Side-chain swaps in an antibody against an archaeal ribosomal protein

The target is an archaeal ribosomal protein eL8/eL30/eS12/Gadd45 domain-containing protein, possibly just one domain of it.

Target sequence (residues cited without a prefix): MDYNWELGRLKETGKFVLGEKTTKKLVKKGEVKAVLFANEPHLKSEFDQTKSPKFTVPLNSLQLGNLFGKPYPVSMIGVIDSGVSQFRENE

Starting antibody Fv (heavy chain H: and light chain L:, each numbered sequentially): VH: QVQLQQSGAELVRPGTSVKVSCKASGYTDPFYILQWIKQRPGQGLEWIGVIIHGFFYEDYNANFKGKATLTADKSSSIVYMQLSSLTSDDSAVYFCARLLFPYDNDTYYWGQGTTLTVSS VL: DVVMTQTPLSLPVSLGDQASISCSSSQSLLDSDGNTFFHWYLQKPGQSPKLLIYKISNRASGVPDRFSGSGSGTYFTLKISRVEAEDLGVYFCSQEKGPHITFGGGTKLEIK

Computed backbone of the complex, before any changes:
Amino acid sequence: MDYNWELGRLKETGKFVLGEKTTKKLVKKGEVKAVLFANEPHLKSEFDQTKSPKFTVPLNSLQLGNLFGKPYPVSMIGVIDSGVSQFRENE
Amino acid sequence: QVQLQQSGAELVRPGTSVKVSCKASGYTDPFYILQWIKQRPGQGLEWIGVIIHGFFYEDYNANFKGKATLTADKSSSIVYMQLSSLTSDDSAVYFCARLLFPYDNDTYYWGQGTTLTVSS
Amino acid sequence: DVVMTQTPLSLPVSLGDQASISCSSSQSLLDSDGNTFFHWYLQKPGQSPKLLIYKISNRASGVPDRFSGSGSGTYFTLKISRVEAEDLGVYFCSQEKGPHITFGGGTKLEIK
Repeated sequence: MDYNWELGRLKETGKFVLGEKTTKKLVKKGEVKAVLFANEPHLKSEFDQTKSPKFTVPLNSLQLGNLFGKPYPVSMIGVIDSGVSQFRENE
Repeated sequence: QVQLQQSGAELVRPGTSVKVSCKASGYTDPFYILQWIKQRPGQGLEWIGVIIHGFFYEDYNANFKGKATLTADKSSSIVYMQLSSLTSDDSAVYFCARLLFPYDNDTYYWGQGTTLTVSS
Repeated sequence: DVVMTQTPLSLPVSLGDQASISCSSSQSLLDSDGNTFFHWYLQKPGQSPKLLIYKISNRASGVPDRFSGSGSGTYFTLKISRVEAEDLGVYFCSQEKGPHITFGGGTKLEIK
């Protein structure tokens, strides 16, 4: 998977939520198609515990936040609709 | 409404370089995907490559690797295509376009085209 | 990359005729989520291409219902039920699954 391309496709055509709290709330409701994690070592335990389809993208949390127009770090993204991106079940 | 405005026609000598611009307006988000397409006179459309403004991503048609370089201005909505080592084969109209749009509408945008003439 | 093969290269018609243009792909364009990013464009002299049909069969805004698209997988067809003078030009098919995009070679619709 070309993660940089797929992040662009997700942002252009998908539906998503930013942040751990919001993402986890929607995961409990069964409304999340995939969970994206920033590439940071301290997220490994949270990644391993996640049951939904999951991906680590090649960005740190500050870069991921900036990509989505936020001045703060984003460690986790909940994908509601992948759009034309490949962030869905079976990677 | 989104619009793609390209820079004007270029007349250049072989062996030089040229930089064509594409300015997107009407976006409220600094993040967007732009394609570049070549069309020689009386011929079909040839995809050059893609760039994502607001993210460091570009990819190229293998036939244009080393010929075309796509860049984006961080402080503006302008994307550039530079063509190097120009020959008469580079004489064409070049389009920038926004493709790959949402499922439930037909939102596509093509720039007006930039005519490049390479003459000795 | 996906090769798009378009036929015919030239299609001479009389006004009021039905016209049919075909395009095939070297591999299936069906995405894993059921989408097919296959489109038809019309380019008139001196203009940028304009979208006619997107995702096989959906008419773009402002496109008359005499245009229809059909197909699946690797084979696609554009039909014009009654050709009008404004329909003349070059028709291109495209696959836009990305990141690499490819176009058919074009079909010139022209008066006999």

All structures and binding outcomes here are predictions from modeled complexes, not measurements.

Problem 1. L:Leu30, in CDR-L1, has no steady target contact. How should L:Leu30Val rank in predicted binding against the reference, the best design so far?

Solution. Above it, so the variant becomes the reference. Valine makes no steady contact either, but L:Asn35 now rests on the target's Val84. The smaller side chain may help indirectly, by letting the loop settle differently.

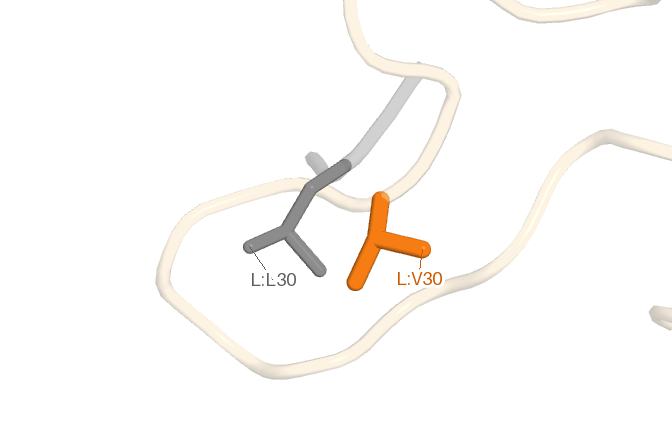
L:Leu30Val, with the old side chain gray and the new one orange; target residues, blue in these close-ups, are too distant to appear. In every panel, a dashed line is a polar contact in that particular model; some don't hold up in repeat predictions, and the text doesn't count them.

Problem 2. H:Phe101, in CDR-H3, lies against Glu12. True or false: H:Phe101Asp changes predicted binding very little.

Solution. False; it deteriorates sharply, and the reference stays. The variant has no reliable pose to inspect, but losing the ring and putting a negative charge beside Glu12 are plausible causes.

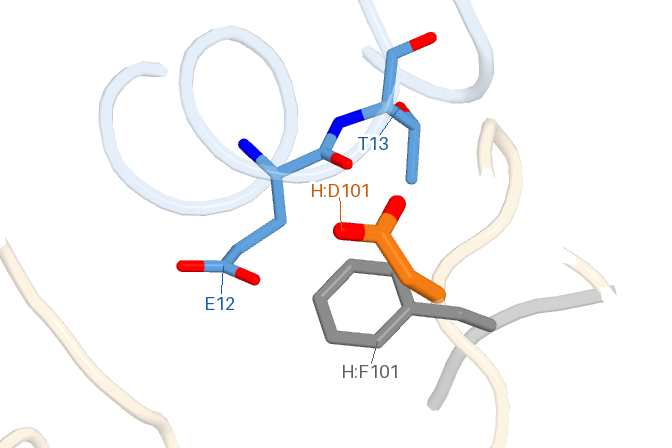
H:Phe101Asp, overlaid on the earlier pose, with Glu12 and Thr13.

Problem 3. H:Ile52, in CDR-H2, contacts Trp5, while H:Pro102, in CDR-H3, has no steady partner. Good or bad for predicted binding: H:Ile52Met with H:Pro102Ser?

Solution. Good, and both swaps carry forward. Methionine reaches Gly8 as well as Trp5, serine meets Thr13, and H:Leu100 shifts from Trp5 to Glu12. A flexible nonpolar chain probably suits the helix surface that glycine leaves open, and removing proline may free CDR-H3. Neither swap can be credited alone.

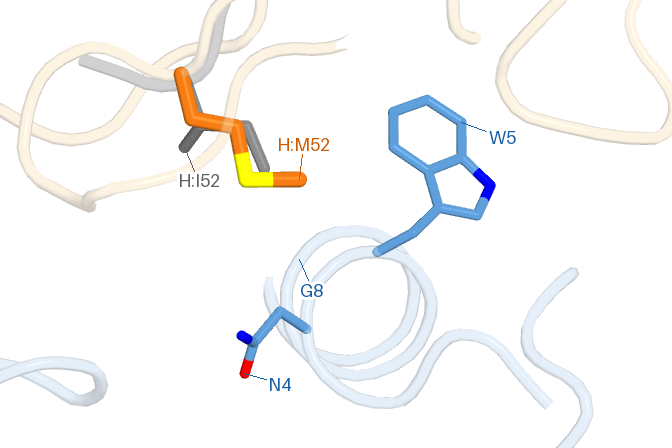
H:Ile52Met with Asn4, Trp5 and Gly8.

Problem 4. H:Met52 covers Trp5 and Gly8, and L:Gly98, in CDR-L3, grazes Trp5 and Arg9. Rank H:Met52Lys plus L:Gly98Met against the reference: which is predicted to bind more strongly?

Solution. The reference, by a wide margin. No dependable pose emerges for the variant. Lysine may bury a charge on a nonpolar patch, or methionine may crowd a spot where glycine fits.

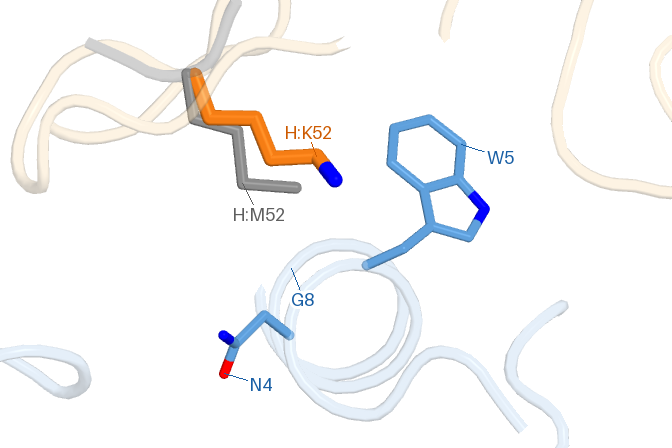
H:Met52Lys, overlaid on the earlier pose, with Asn4, Trp5 and Gly8.

Problem 5. H:Tyr103, in CDR-H3, brushes Gly83, and H:Tyr108 in the same loop has no steady contact. Where should H:Tyr103Lys with H:Tyr108His rank in predicted binding?

Solution. Above the reference, and both swaps are kept. Lysine forms a salt bridge with Asp81, while histidine stays off the target. The new charge pair is the likelier explanation, though this step does not isolate it.

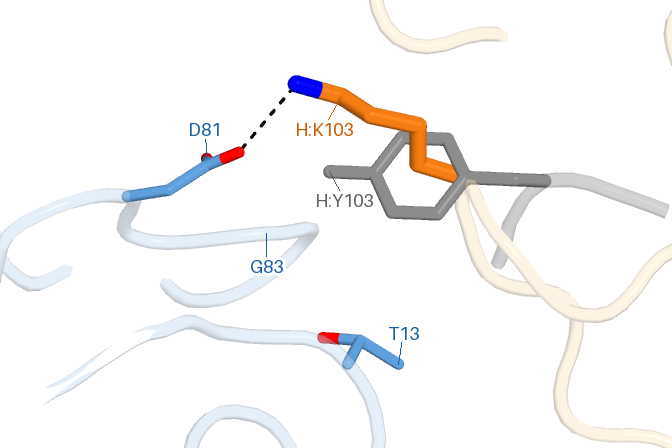
H:Tyr103Lys with Thr13, Asp81 and Gly83.

Problem 6. L:Asp31, in CDR-L1, forms a salt bridge with Arg88. True or false: L:Asp31Tyr makes little difference to predicted binding.

Solution. False; it weakens, and the swap is dropped. Tyrosine only skims Val84 and Gln86. L:Asp33 loses its own bridge to Arg88, and L:Asn35 loses both Val84 and a hydrogen bond to the Gly83 backbone. The acid at H-bonding distance from arginine seems to anchor the whole loop.

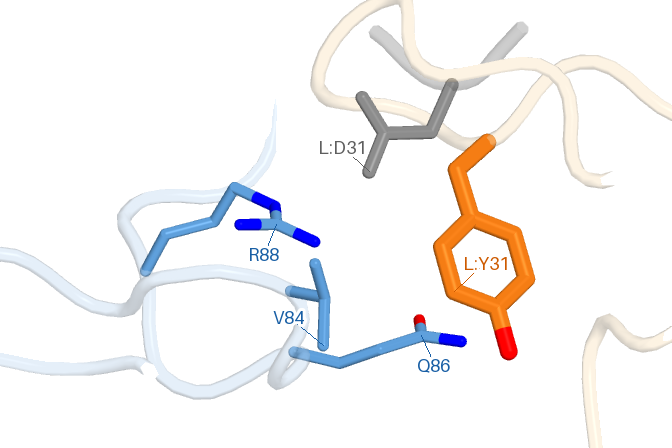
L:Asp31Tyr with Val84, Gln86 and Arg88.

Problem 7. In the current reference, H:Phe101 lightly touches Thr13 and Val84, and L:Lys97, in CDR-L3, grazes Arg9. Is H:Phe101Gly with L:Lys97Leu predicted to be good or bad for binding?

Solution. Bad, so neither is kept. Glycine only just reaches Arg9 and Glu12, and leucine grazes Trp5. H:Val50 gains Trp5, and H:Leu100 trades Glu12 for a backbone hydrogen bond with Arg9, but L:Asn35 lets go of Gly83 and Val84. The ring may brace CDR-H3, which would also fit step 2, though the leucine could share the blame.

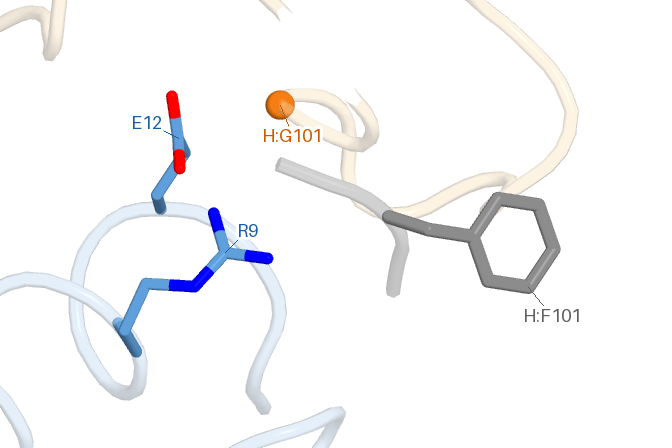
H:Phe101Gly, with the old binder overlaid on the new pose, beside Arg9 and Glu12.

Problem 8. H:Ser102 rests on Thr13, and H:Lys103 pairs with Asp81. Which is predicted to bind more strongly, the reference or H:Ser102His plus H:Lys103Arg?

Solution. The reference, which stays. Yet histidine contacts both Glu12 and Thr13, and arginine keeps the Asp81 bridge while lying against Gly83 and hydrogen bonding to its backbone. These contacts do not explain the decline.

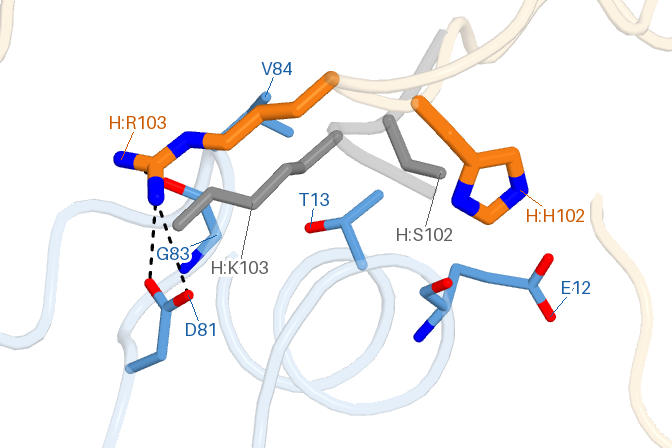
H:Ser102His and H:Lys103Arg with Glu12, Thr13, Asp81, Gly83 and Val84.

Problem 9. H:Leu100, in CDR-H3, leans on Glu12, and L:Phe37, in CDR-L1, on Val84. How should H:Leu100Glu with L:Phe37Val rank in predicted binding?

Solution. Far below the reference, so both are discarded. Glutamate bridges to Arg9 and H:Val50 gains Trp5, but the new valine has no steady contact. H:Phe31 loses Leu67, H:Phe55 loses Leu59, and L:Asn35 loses its Gly83 bond. One salt bridge apparently cannot repay the lost nonpolar packing, and an acid near Glu12 may add repulsion.

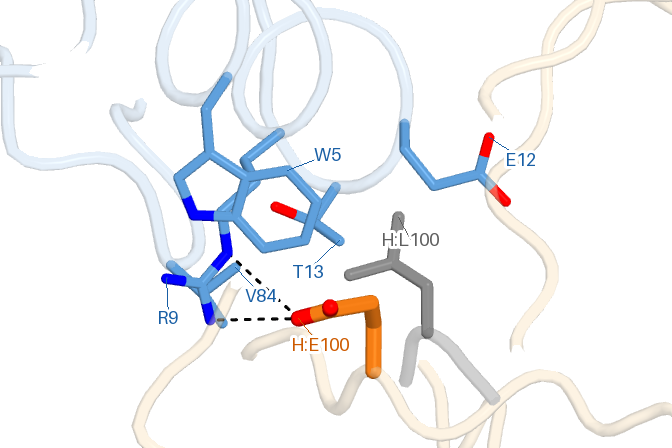
H:Leu100Glu with Trp5, Arg9, Glu12, Thr13 and Val84.

Problem 10. H:Tyr57, in CDR-H2, hydrogen bonds to Asp2 and lies across Asp2, Asn4 and Trp5. H:Asp104, in CDR-H3, brushes Lys15. True or false: H:Tyr57His with H:Asp104Gln leaves predicted binding about the same.

Solution. False; it falls steeply, and the reference stands. Histidine contacts only Asn4, with a hydrogen bond, and glutamine grazes Asp81. H:Ile33 gains Gly8 and L:Glu96 a backbone hydrogen bond with Arg9. The shorter ring probably cannot span tyrosine's site, though losing the acid near Lys15 may also matter.

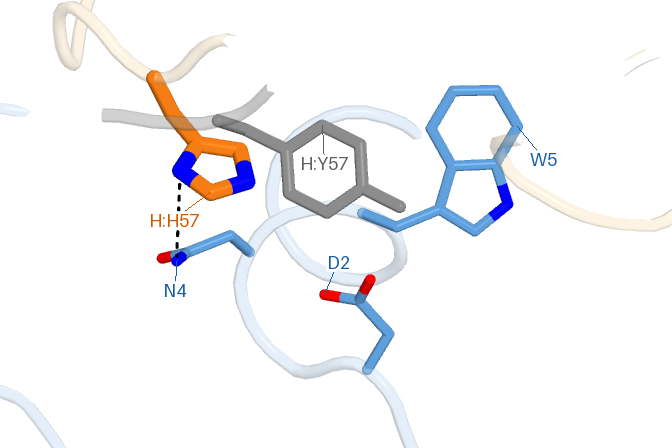
H:Tyr57His with Asp2, Asn4 and Trp5.

Problem 11. L:Ile56, in CDR-L2, has no steady target contact. Good or bad for predicted binding: L:Ile56Val?

Solution. Bad, and isoleucine stays. Valine is also off the target. L:Phe37 and the backbone hydrogen bonding of L:Lys97 newly engage Arg9, while L:Asn35 loses Gly83 and Val84. Isoleucine may support CDR-L1 from behind.

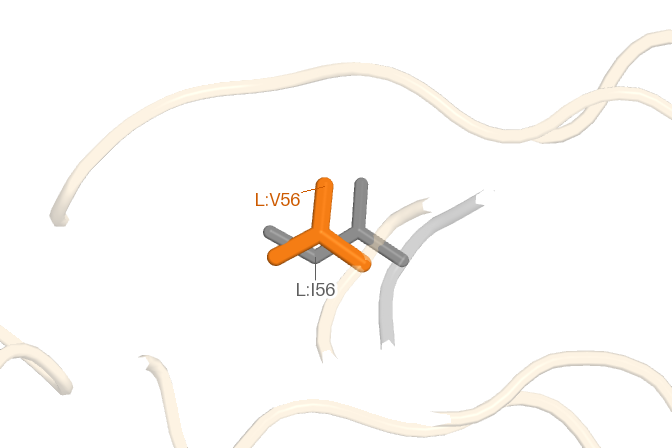
L:Ile56Val, with no target residue near enough to draw.

Problem 12. H:Tyr32, in CDR-H1, just reaches Glu12. Rank H:Tyr32Phe against the reference: which is predicted to bind more strongly?

Solution. Neither; they look equivalent, and the reference is retained. Phenylalanine makes the same faint contact, suggesting that the hydroxyl contributes little.

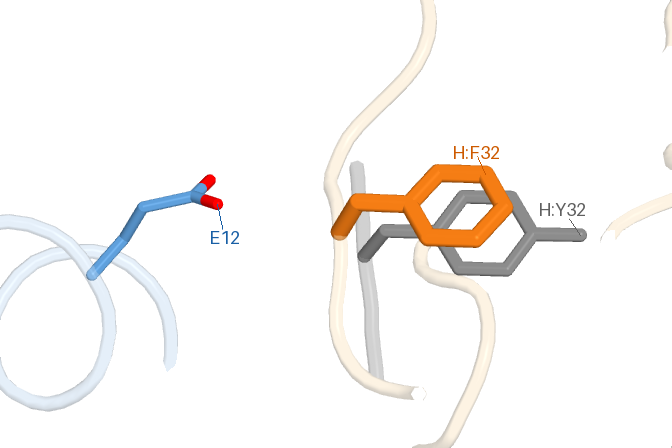
H:Tyr32Phe with Glu12.

Problem 13. L:Asp31 and L:Asp33 both form salt bridges with Arg88, and L:Asp33 also lies against it. Where should L:Asp31Leu with L:Asp33Asn rank in predicted binding?

Solution. Far below the reference, so neither carries forward. Leucine meets Gln86, while asparagine contacts Gln86 and Arg88 and makes a backbone hydrogen bond with Asn90. H:Val50 gains Trp5, but H:Ser102 leaves Thr13 and L:Asn35 leaves Gly83 and Val84. Neutral contacts seem a poor substitute for the two charge pairs.

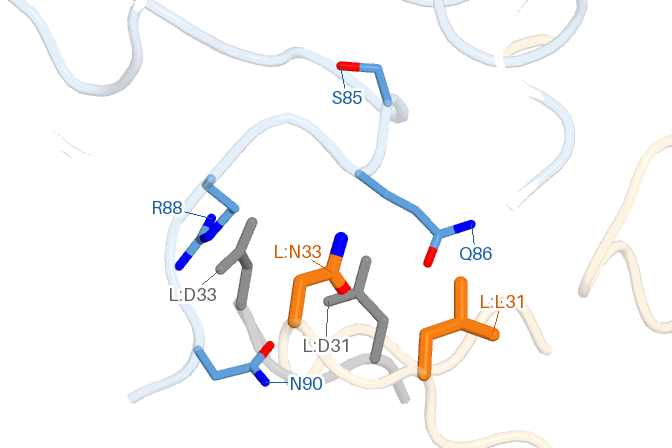
L:Asp31Leu and L:Asp33Asn, with the old binder overlaid on the new pose, beside Ser85, Gln86, Arg88 and Asn90.

Problem 14. H:Leu100 contacts Glu12, and L:Asp33 lies against Arg88 in a salt bridge. True or false: H:Leu100Phe with L:Asp33Ile hardly alters predicted binding.

Solution. False; it worsens, and the reference holds. Phenylalanine moves to Val84. Isoleucine contacts Gln86 and Arg88, with a backbone hydrogen bond replacing the bridge. L:Glu96 and L:Lys97 gain backbone hydrogen bonds with Arg9. The lost charge pair is a likely cost, although the bulkier ring may contribute.

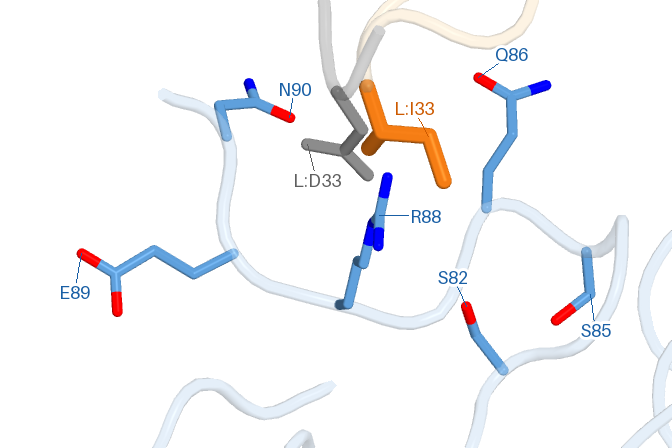
L:Asp33Ile, with the old binder overlaid on the new pose, beside Ser82, Ser85, Gln86, Arg88, Glu89 and Asn90.

Problem 15. H:Asp29, in CDR-H1, forms a salt bridge with Lys11, and L:Lys97 grazes Arg9. Good or bad for predicted binding: H:Asp29Asn with L:Lys97Leu?

Solution. Very bad, and both are dropped. Asparagine only brushes Lys11, and leucine still grazes Arg9. H:Phe55 slides from Leu59 to Leu7 and Gly8, and H:Ile33 gains a backbone hydrogen bond with Glu12. H:Phe31 loses Leu67, and L:Asn35 its Gly83 bond. The broken bridge is the natural suspect, but L:Lys97Leu also features in step 7 and cannot be cleared.

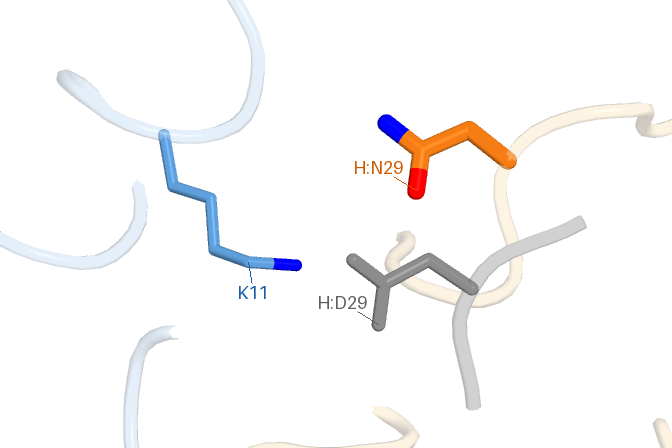
H:Asp29Asn with Lys11.

The best design overall comes from step 5 and carries L:Leu30Val, H:Ile52Met, H:Pro102Ser, H:Tyr103Lys and H:Tyr108His. It is predicted to bind far better than the starting antibody, with moderate confidence in the modeled interface.

Final sequence: VH: QVQLQQSGAELVRPGTSVKVSCKASGYTDPFYILQWIKQRPGQGLEWIGVIMHGFFYEDYNANFKGKATLTADKSSSIVYMQLSSLTSDDSAVYFCARLLFSKDNDTHYWGQGTTLTVSS VL: DVVMTQTPLSLPVSLGDQASISCSSSQSLVDSDGNTFFHWYLQKPGQSPKLLIYKISNRASGVPDRFSGSGSGTYFTLKISRVEAEDLGVYFCSQEKGPHITFGGGTKLEIK

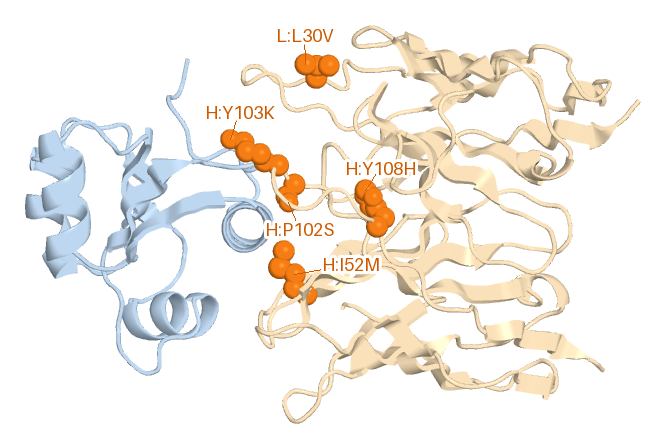
The final complex, with the target pale blue, the binder pale orange and the side chains that differ from the start as orange spheres.

The predictions favor nonpolar and aromatic cover for the target's first helix and nearby leucines. H:Ile33, H:Met52 and L:Pro99 surround Trp5, H:Phe31 and H:Phe55 reach Leu67, and H:Tyr57 spans Asp2 to Trp5. H:Leu100 and a small H:Ser102 lie against Glu12 and Thr13, with H:Phe101 apparently supporting their loop. On the target's Gly83 and Val84, the models favor hydrogen bonding and packing from L:Asn35, beside the ring of L:Phe37.

They also favor matched charges: H:Asp29 for Lys11, H:Arg98 for Glu12, H:Lys103 for Asp81, and both L:Asp31 and L:Asp33 for Arg88. Much of this evidence comes from paired swaps, and some of these positions are never varied. Within those limits, the predictions argue against neutralizing those acids, adding charge at H:52, H:100 or H:101, shrinking the contacting rings, or assuming that extra contacts or mild swaps away from the target are harmless.